# Exploring a nanobody interface with a CENP-V/GFA protein

The target is a CENP-V/GFA domain-containing protein from Actinomycetes.

Target sequence: MSTSGTELRSGGCLCGKIKFTVVGEPDYPHTCSCPHCQKLSGGPMMSWVSFPLVGLVWTGASGTPSWYYTFEGETKRGFCPSCGSQLCALDDGGDTIAITLSALDEATDLIPVNQSFRGDAVTWLPQVSDTRHSVVG

Starting nanobody, numbered sequentially along its chain: QVQLQESGGGLVQAGGSLRLSCAASGSISSIYELTWYRQAPGKQREWVATMNYLGKPEYASSVEGRFTLSRDNAKNTVYLQMNSLKPEDTAVYYCNLDTPLRGYWGQGTQVTVSS

The predicted pose of the binder on its target:
């Protein structure tokens, strides 16, 4: 189904008030065990995949998410203020948006290719191997 | 956005030293990991060393005691000091910077250690 990066994908928060669609090539599905991801999720990691920002449309009744800067003037995390769902993250001035894998309605084809900050992960978390085949950035 | 530029590679005699640099430009996250990998012709990419965001280095057993990571936050640069070089250290060395959201790679710098 998603053999090209031109397919539309949809997603949203738990309560349904924030919804979105993305179009474009998914890039760098991965897990992250950094302290911010652990604190914001309440779990041992978060999972991410990036899409072109230009293809993002907010479609829900409540419009865009609320934003919290984890690094002021640099990186912000988007969440639903009604239900708390962590949905996305955005670098100021960047041209991509990172979406949590769990915010997507369909993400079974987006297999994590790395675990960033694996040294911060709790010891009971099974590790994700680094299987990246090309240089990104 | 972050761009990485490796430098400091070259040709050196066995037993010699080189210092590789990985300079980051753009907005650098306060939380990042910087990893050096290397790849010799016909071989798989090999982990060399990682500097975590707290400044704690870890090293592959093949380089521990010979290679040292350090960083200069004012210059947004991480260094790999390579001492007691061996022909087996010959490879293209790549730096990789991971943030919670993204991974960035440099283009690589060649290190050649002659016997």
């Amino acid at each position: 189904m998603s053999t090209s990066g031109t397919e539309l994908r949809s997603g949203g928060c738990l309560c349904g008030k924030i919804k979105f669609t993305v179009v474009g090539e998914p890039d760098y599905p991965h897990t992250c065990s950094c302290p911010h991801c652990q604190k914001l999720s309440g779990g041992p990691m978060m999972s991410w995949v990036s899409f072109p920002l230009v293809g993002l449309v907010w479609t829900g009744a409540s419009g865009t998410p609320s934003w919290y800067y984890t690094f002021e003037g640099e990186t912000k995390r988007g969440f639903c203020p009604s239900c708390g769902s962590q949905l996305c993250a955005l670098d100021d001035g960047g041209d991509t948006i990172a979406i949590t894998l769990s915010a997507l309605d369909e993400a079974t084809d987006l297999i994590p290719v790395n675990q960033s900050f694996r040294g911060d992960a709790v010891t009971w978390l099974p590790q994700v191997s680094d299987t990246r085949h090309s240089v990104v950035g | 956005q972050v761009q990485l530029q490796e430098s400091g590679g070259g040709l050196v005699q066995a037993g010699g030293s080189l210092r590789l640099s990985c300079a980051a430009s753009g907005s650098i996250s306060s939380i990042y990991e910087l990893t050096w990998y290397r790849q010799a012709p016909g071989k798989q990419r090999e982990w060399v060393a990682t500097m975590n965001y707290l400044g704690k280095p870890e090293y592959a057993s093949s380089v521990e005691g010979r290679f040292t990571l350090s960083r200069d936050n004012a210059k947004n640069t991480v260094y790999l000091q390579m001492n007691s070089l061996k022909p087996e250290d010959t490879a293209v060395y790549y730096c990789n910077l991971d943030t919670p959201l993204r991974g960035y790679w440099g283009q690589g710098t060649q290190v050649t250690v002659s016997s």

All structures and binding effects here are computed predictions, not laboratory measurements.

## 1. What happens with N to F at position 96 and R to L at position 102?

The nanobody's N96 grazes target R132, while its CDR3 neighbor R102 hydrogen-bonds to target T96. This variant is predicted to bind worse, so the starting sequence remains the working design.

F96 rests against target Y28 and R132, but L102 cannot keep the hydrogen bond, and binder D98 loses its bond to target N114. The polar losses may outweigh the added packing.

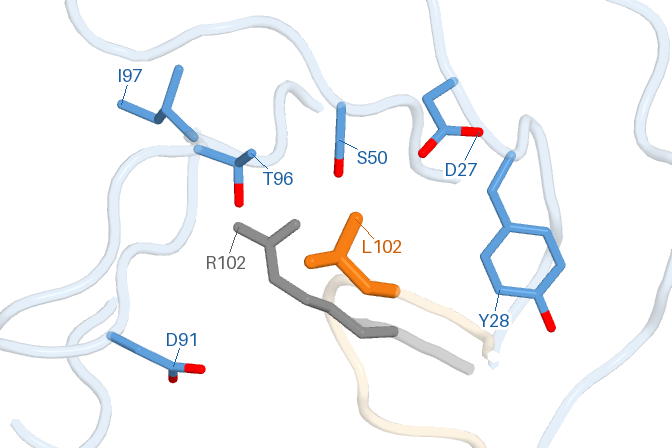
R to L at position 102, with the old side chain gray, the new one orange, and target residues including Y28, S50 and T96 blue. Throughout, dashed lines are the polar contacts of just the one model drawn; the discussion ignores those that don't recur across predictions.

## 2. How do S to Y at position 30 and I to E at position 31 fare?

Both CDR1 residues lean on target F71, and I31 also meets target F117. The pair is expected to hurt and is dropped.

The aromatic contacts persist, and E31 adds a hydrogen bond to target H36, but binder R45 loses its salt bridge to target D130. A carboxylate may be costly to shield from water among these rings, though either swap could be responsible.

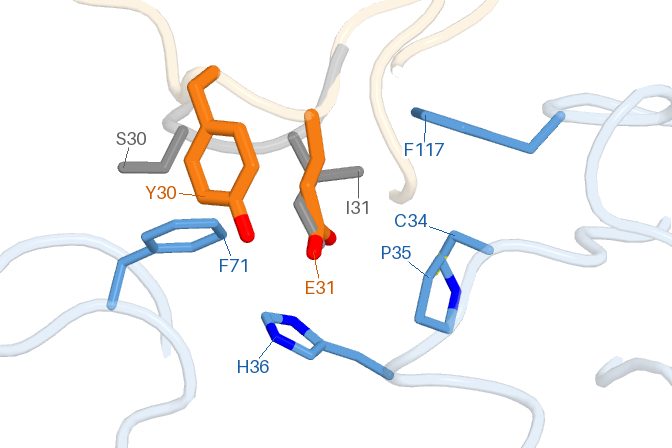
S to Y at position 30 and I to E at position 31, near target H36, F71 and F117.

## 3. What does L to I at position 101 do?

L101, in CDR3, nestles against target W48, A89 and A98. The swap is predicted to boost binding and joins the working design.

I101 keeps target W48 and A89 and reaches T75, R77 and L90, although binder D98 and P100 lose hydrogen bonds. Isoleucine is the same size as leucine but branches nearer the backbone, so the benefit probably comes from shape.

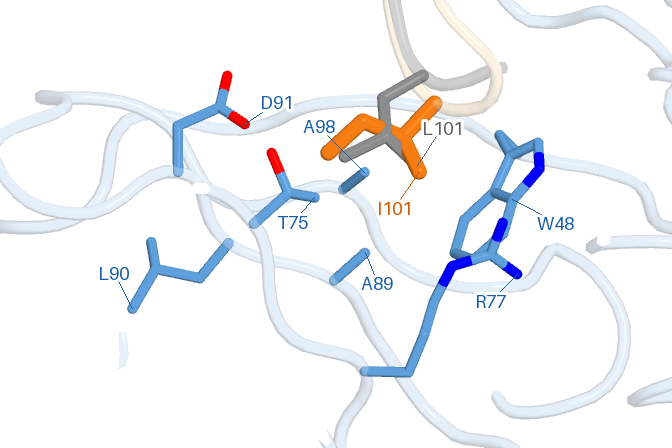
L to I at position 101, among target W48, T75, R77, A89 and L90.

## 4. What about E to Y at position 33 with I to F at position 101?

E33, in CDR1, lies against target F117 and hydrogen-bonds to its backbone, while I101 occupies the patch around target W48. This variant ranks far lower and is set aside.

Its binding pose is too uncertain for contacts to explain the result. Losing the backbone bond or crowding the patch are both plausible causes.

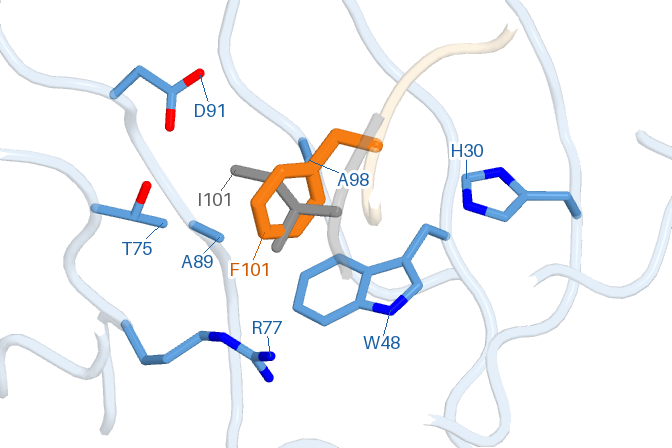
I to F at position 101, with target W48, A89 and A98.

## 5. Where do S to M at position 30 and I to H at position 31 lead?

In the working design, S30 brushes target F71, and I31 sits against target H36, F71 and F117. Together the swaps are predicted to diminish binding, and neither is kept.

M30 finds no lasting partner, and H31 only skims target F117. The likely cost is lost hydrophobic packing at position 31.

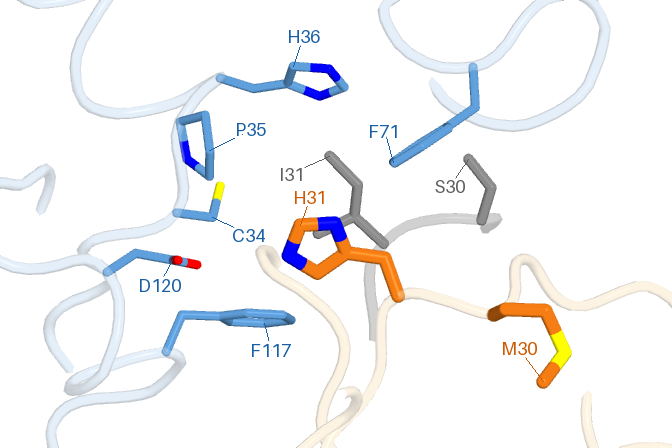
S to M at position 30 and I to H at position 31, beside target H36, F71 and F117.

## 6. What is the effect of S to I at position 29?

S29, in CDR1, contacts target F71. The swap is predicted to be tolerated without a clear gain, so serine stays.

I29 makes only glancing contact with target E74, suggesting that its extra hydrophobic surface has little to cover.

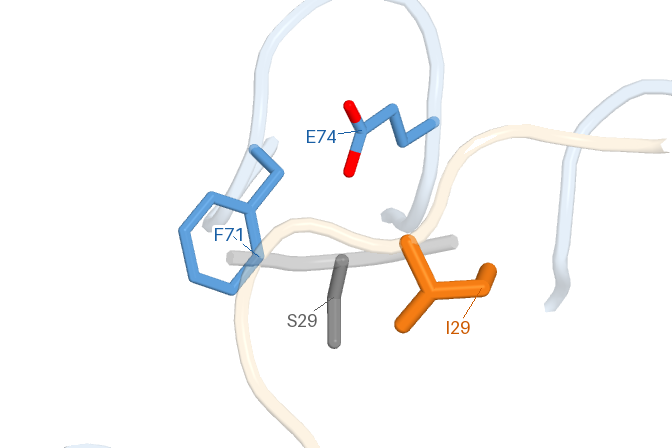
S to I at position 29, near target F71 and E74.

## 7. How do S to R at position 30 and D to E at position 98 compare?

S30 lightly touches target F71. In CDR3, D98 hydrogen-bonds to target Y28 and rests on S116. The variant is predicted to bind far better, and both swaps are carried forward.

R30 lies along target F71 and engages E74 through a salt bridge and a backbone hydrogen bond. E98 keeps the aspartate's partners and forms a salt bridge with target R132. Longer side chains reaching opposite charges probably explain the gain, but their shares cannot be separated.

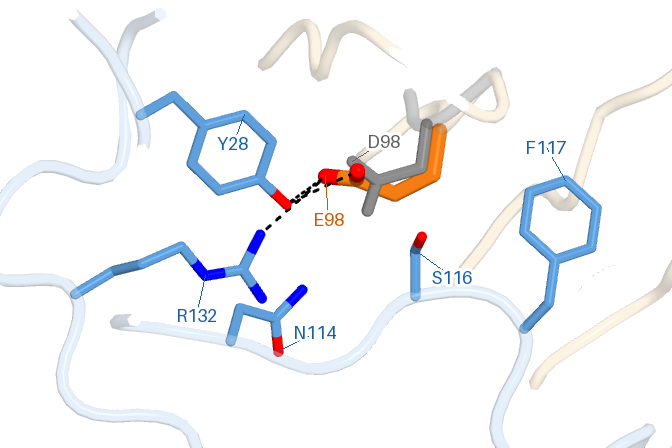
D to E at position 98, with target Y28, S116 and R132.

## 8. What follows from E to Q at position 33 and Y to R at position 104?

E33 holds the backbone of target F117, while Y104 in CDR3 just reaches target D91. The combination is predicted to be highly damaging, and the working design stands.

Q33 still touches target F117 but loses the hydrogen bond, and R104 has no stable contact. Glutamine's neutral amide may be a poorer acceptor here. Binder W105 also parts from target R132, so the damage need not come from position 33 alone.

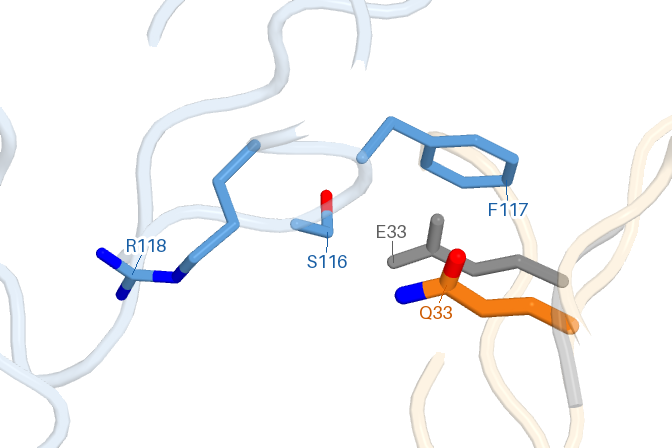
E to Q at position 33, beside target S116, F117 and R118.

## 9. What do S to P at position 29 and I to L at position 31 do?

S29 now hydrogen-bonds to target E74, and I31 contacts target C34, H36, F71 and F117. These swaps are expected to help, and both enter the working design.

P29 only grazes target E74, while L31 retains target C34, H36 and F117. The contacts do not explain the gain. Proline might steady the CDR1 loop, or leucine might fit more comfortably.

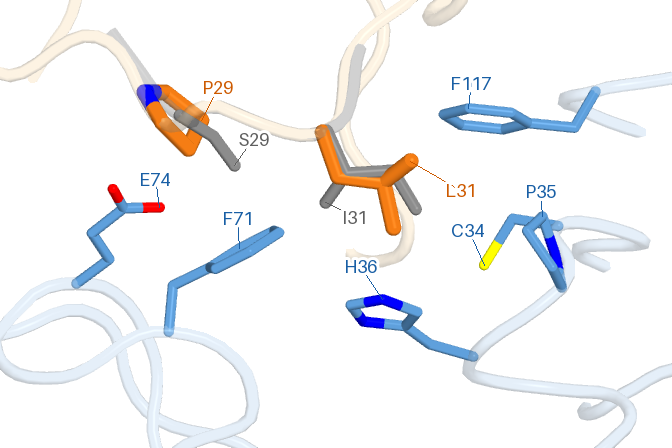
S to P at position 29 and I to L at position 31, near target C34, H36, E74 and F117.

## 10. How does I to M at position 101 fare?

I101 currently sits against target W48, A89 and A98. The variant ranks about level, so isoleucine remains.

M101 keeps those partners and adds target T75. The cost of ordering a more flexible side chain may offset the extra contact.

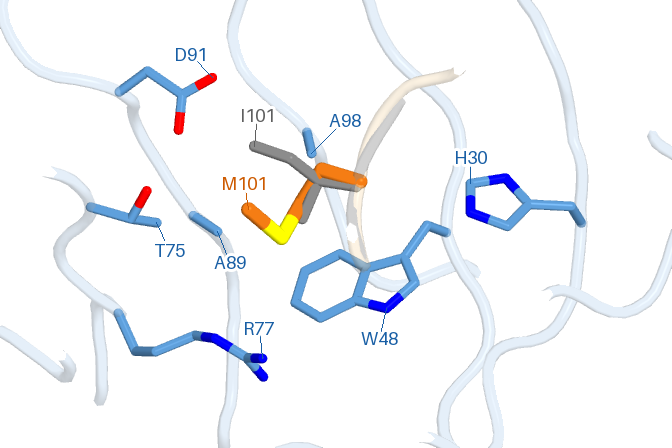
I to M at position 101, among target W48, T75, A89 and A98.

## 11. What about Y to K at position 32 with I to T at position 101?

Y32, in CDR1, skims target F117, while I101 covers target W48, A89 and A98. Predicted binding is essentially unchanged, and neither swap is adopted.

K32 is just as peripheral, and T101 retains target W48 and A98. Threonine branches like isoleucine, which may preserve enough of the fit.

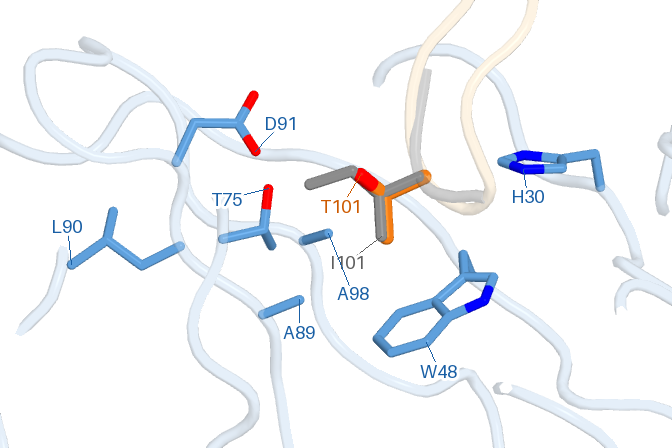
I to T at position 101, with target W48, A89 and A98.

## 12. What happens with E to R at position 33?

E33 bonds to the backbone of target F117 and lies near the similarly charged target D120. Reversing its charge is expected to hurt greatly, so glutamate stays.

R33 touches target F117 without the hydrogen bond. Binder E98 also shifts toward that residue, abandoning target Y28 and R132. This lone swap suggests that glutamate's bond, and the arrangement it supports, matter more than relieving nearby repulsion.

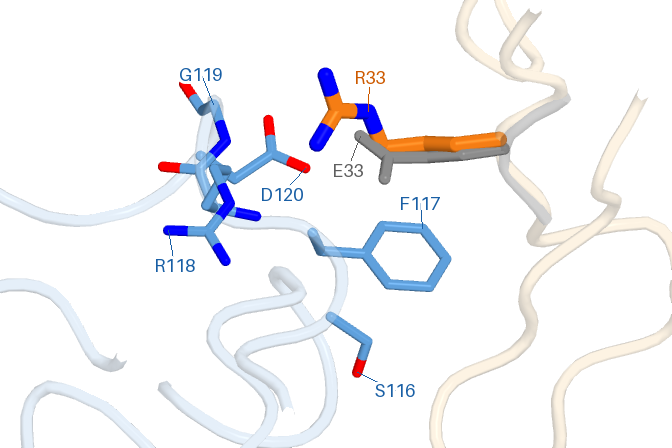
E to R at position 33, near target F117, R118 and D120.

## 13. Where do L to F at position 31 and R to K at position 102 lead?

L31 rests on target C34, H36 and F117, while R102 now only brushes target Y28, H30, D91 and T96. The pair is predicted to be tolerated but no better, leaving the working design as it is.

F31 adds target F71, and K102 forms a salt bridge to target D91 and a hydrogen bond to T96. The richer contacts do not account for the flat result, though exposed polar bonds often gain little over bonds to water.

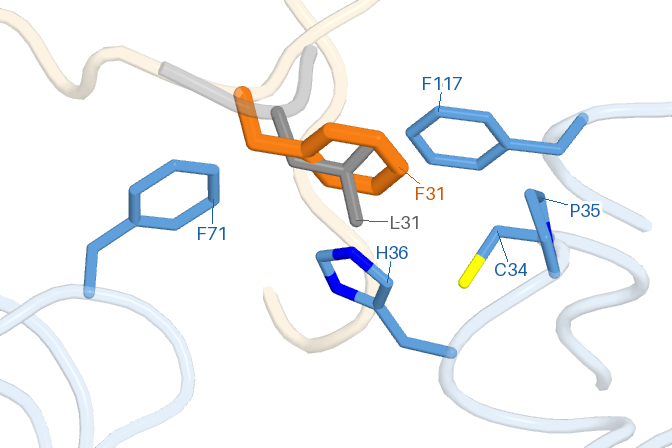
L to F at position 31, among target C34, H36, F71 and F117.

## 14. What comes of P to E at position 29 and Y to R at position 32?

P29 and Y32 make faint contact with target E74 and F117, respectively. This variant ranks lower and is not kept.

R32 gains a salt bridge to target E74, but E29 has no consistent partner. Binder R30 and P100 lose their backbone hydrogen bonds to target E74 and H30, so the swaps may unsettle how the loops sit.

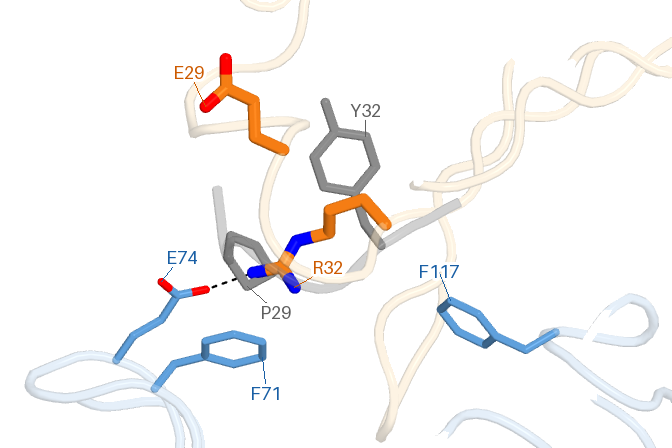
P to E at position 29 and Y to R at position 32, with target F71, E74 and F117.

## 15. How do Y to L at position 53 and E to G at position 98 fare?

Y53, in CDR2, leans on target P35 and F117, while E98 engages target Y28, S116 and R132. The swaps are predicted to diminish binding sharply, and both are discarded.

L53 makes no sustained contact, and G98 merely grazes target F117. Losing the aromatic packing and the carboxylate's bonds probably both contribute.

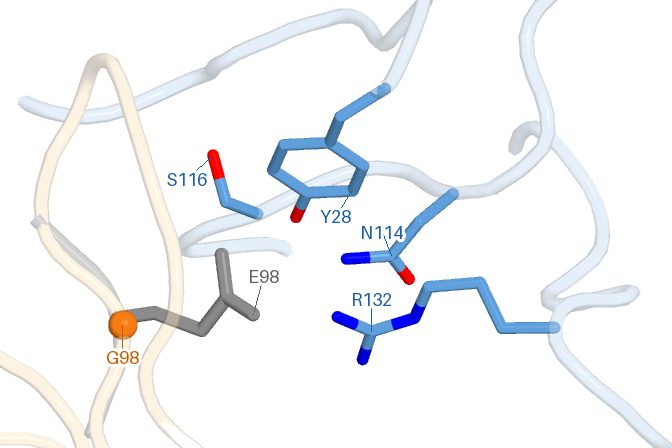
E to G at position 98, beside target Y28, S116 and R132.

## What does this target want from a binder?

The best design overall has this sequence: QVQLQESGGGLVQAGGSLRLSCAASGSIPRLYELTWYRQAPGKQREWVATMNYLGKPEYASSVEGRFTLSRDNAKNTVYLQMNSLKPEDTAVYYCNLETPIRGYWGQGTQVTVSS

It carries P29, R30, L31, E98 and I101, and is predicted to bind far better than the starting nanobody, with a confidently modelled interface.

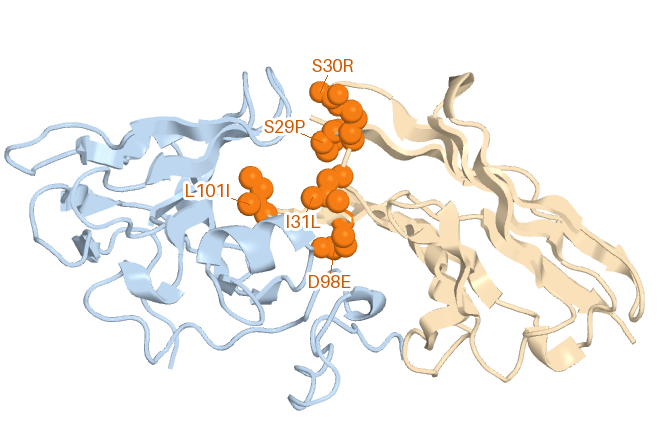
The final complex, with the target pale blue, the binder pale orange and side chains changed from the start as orange spheres.

The predictions favor well-placed charged side chains on the binder: glutamate at 33 for the backbone of target F117, glutamate at 98 for target Y28 and R132, and arginine at 30 for target E74. Of these, only position 33 is tested alone.

They also favor hydrophobic cover around target F117, supplied by binder L31, Y53 and P100. At binder position 101, facing target W48, isoleucine outranks leucine, while methionine and threonine appear tolerated. The nanobody's framework contributes Y37, R45 and W105 around target D130 and R132.

The predictions argue against replacing binder E33. With less certainty, because the swaps come in pairs, they also disfavor polar residues at 31, a bulky ring at 101, and trimming positions 53 and 98. Extra contacts alone do not ensure a higher rank, so the favored approach is to refine shape and charge while keeping these anchors in place.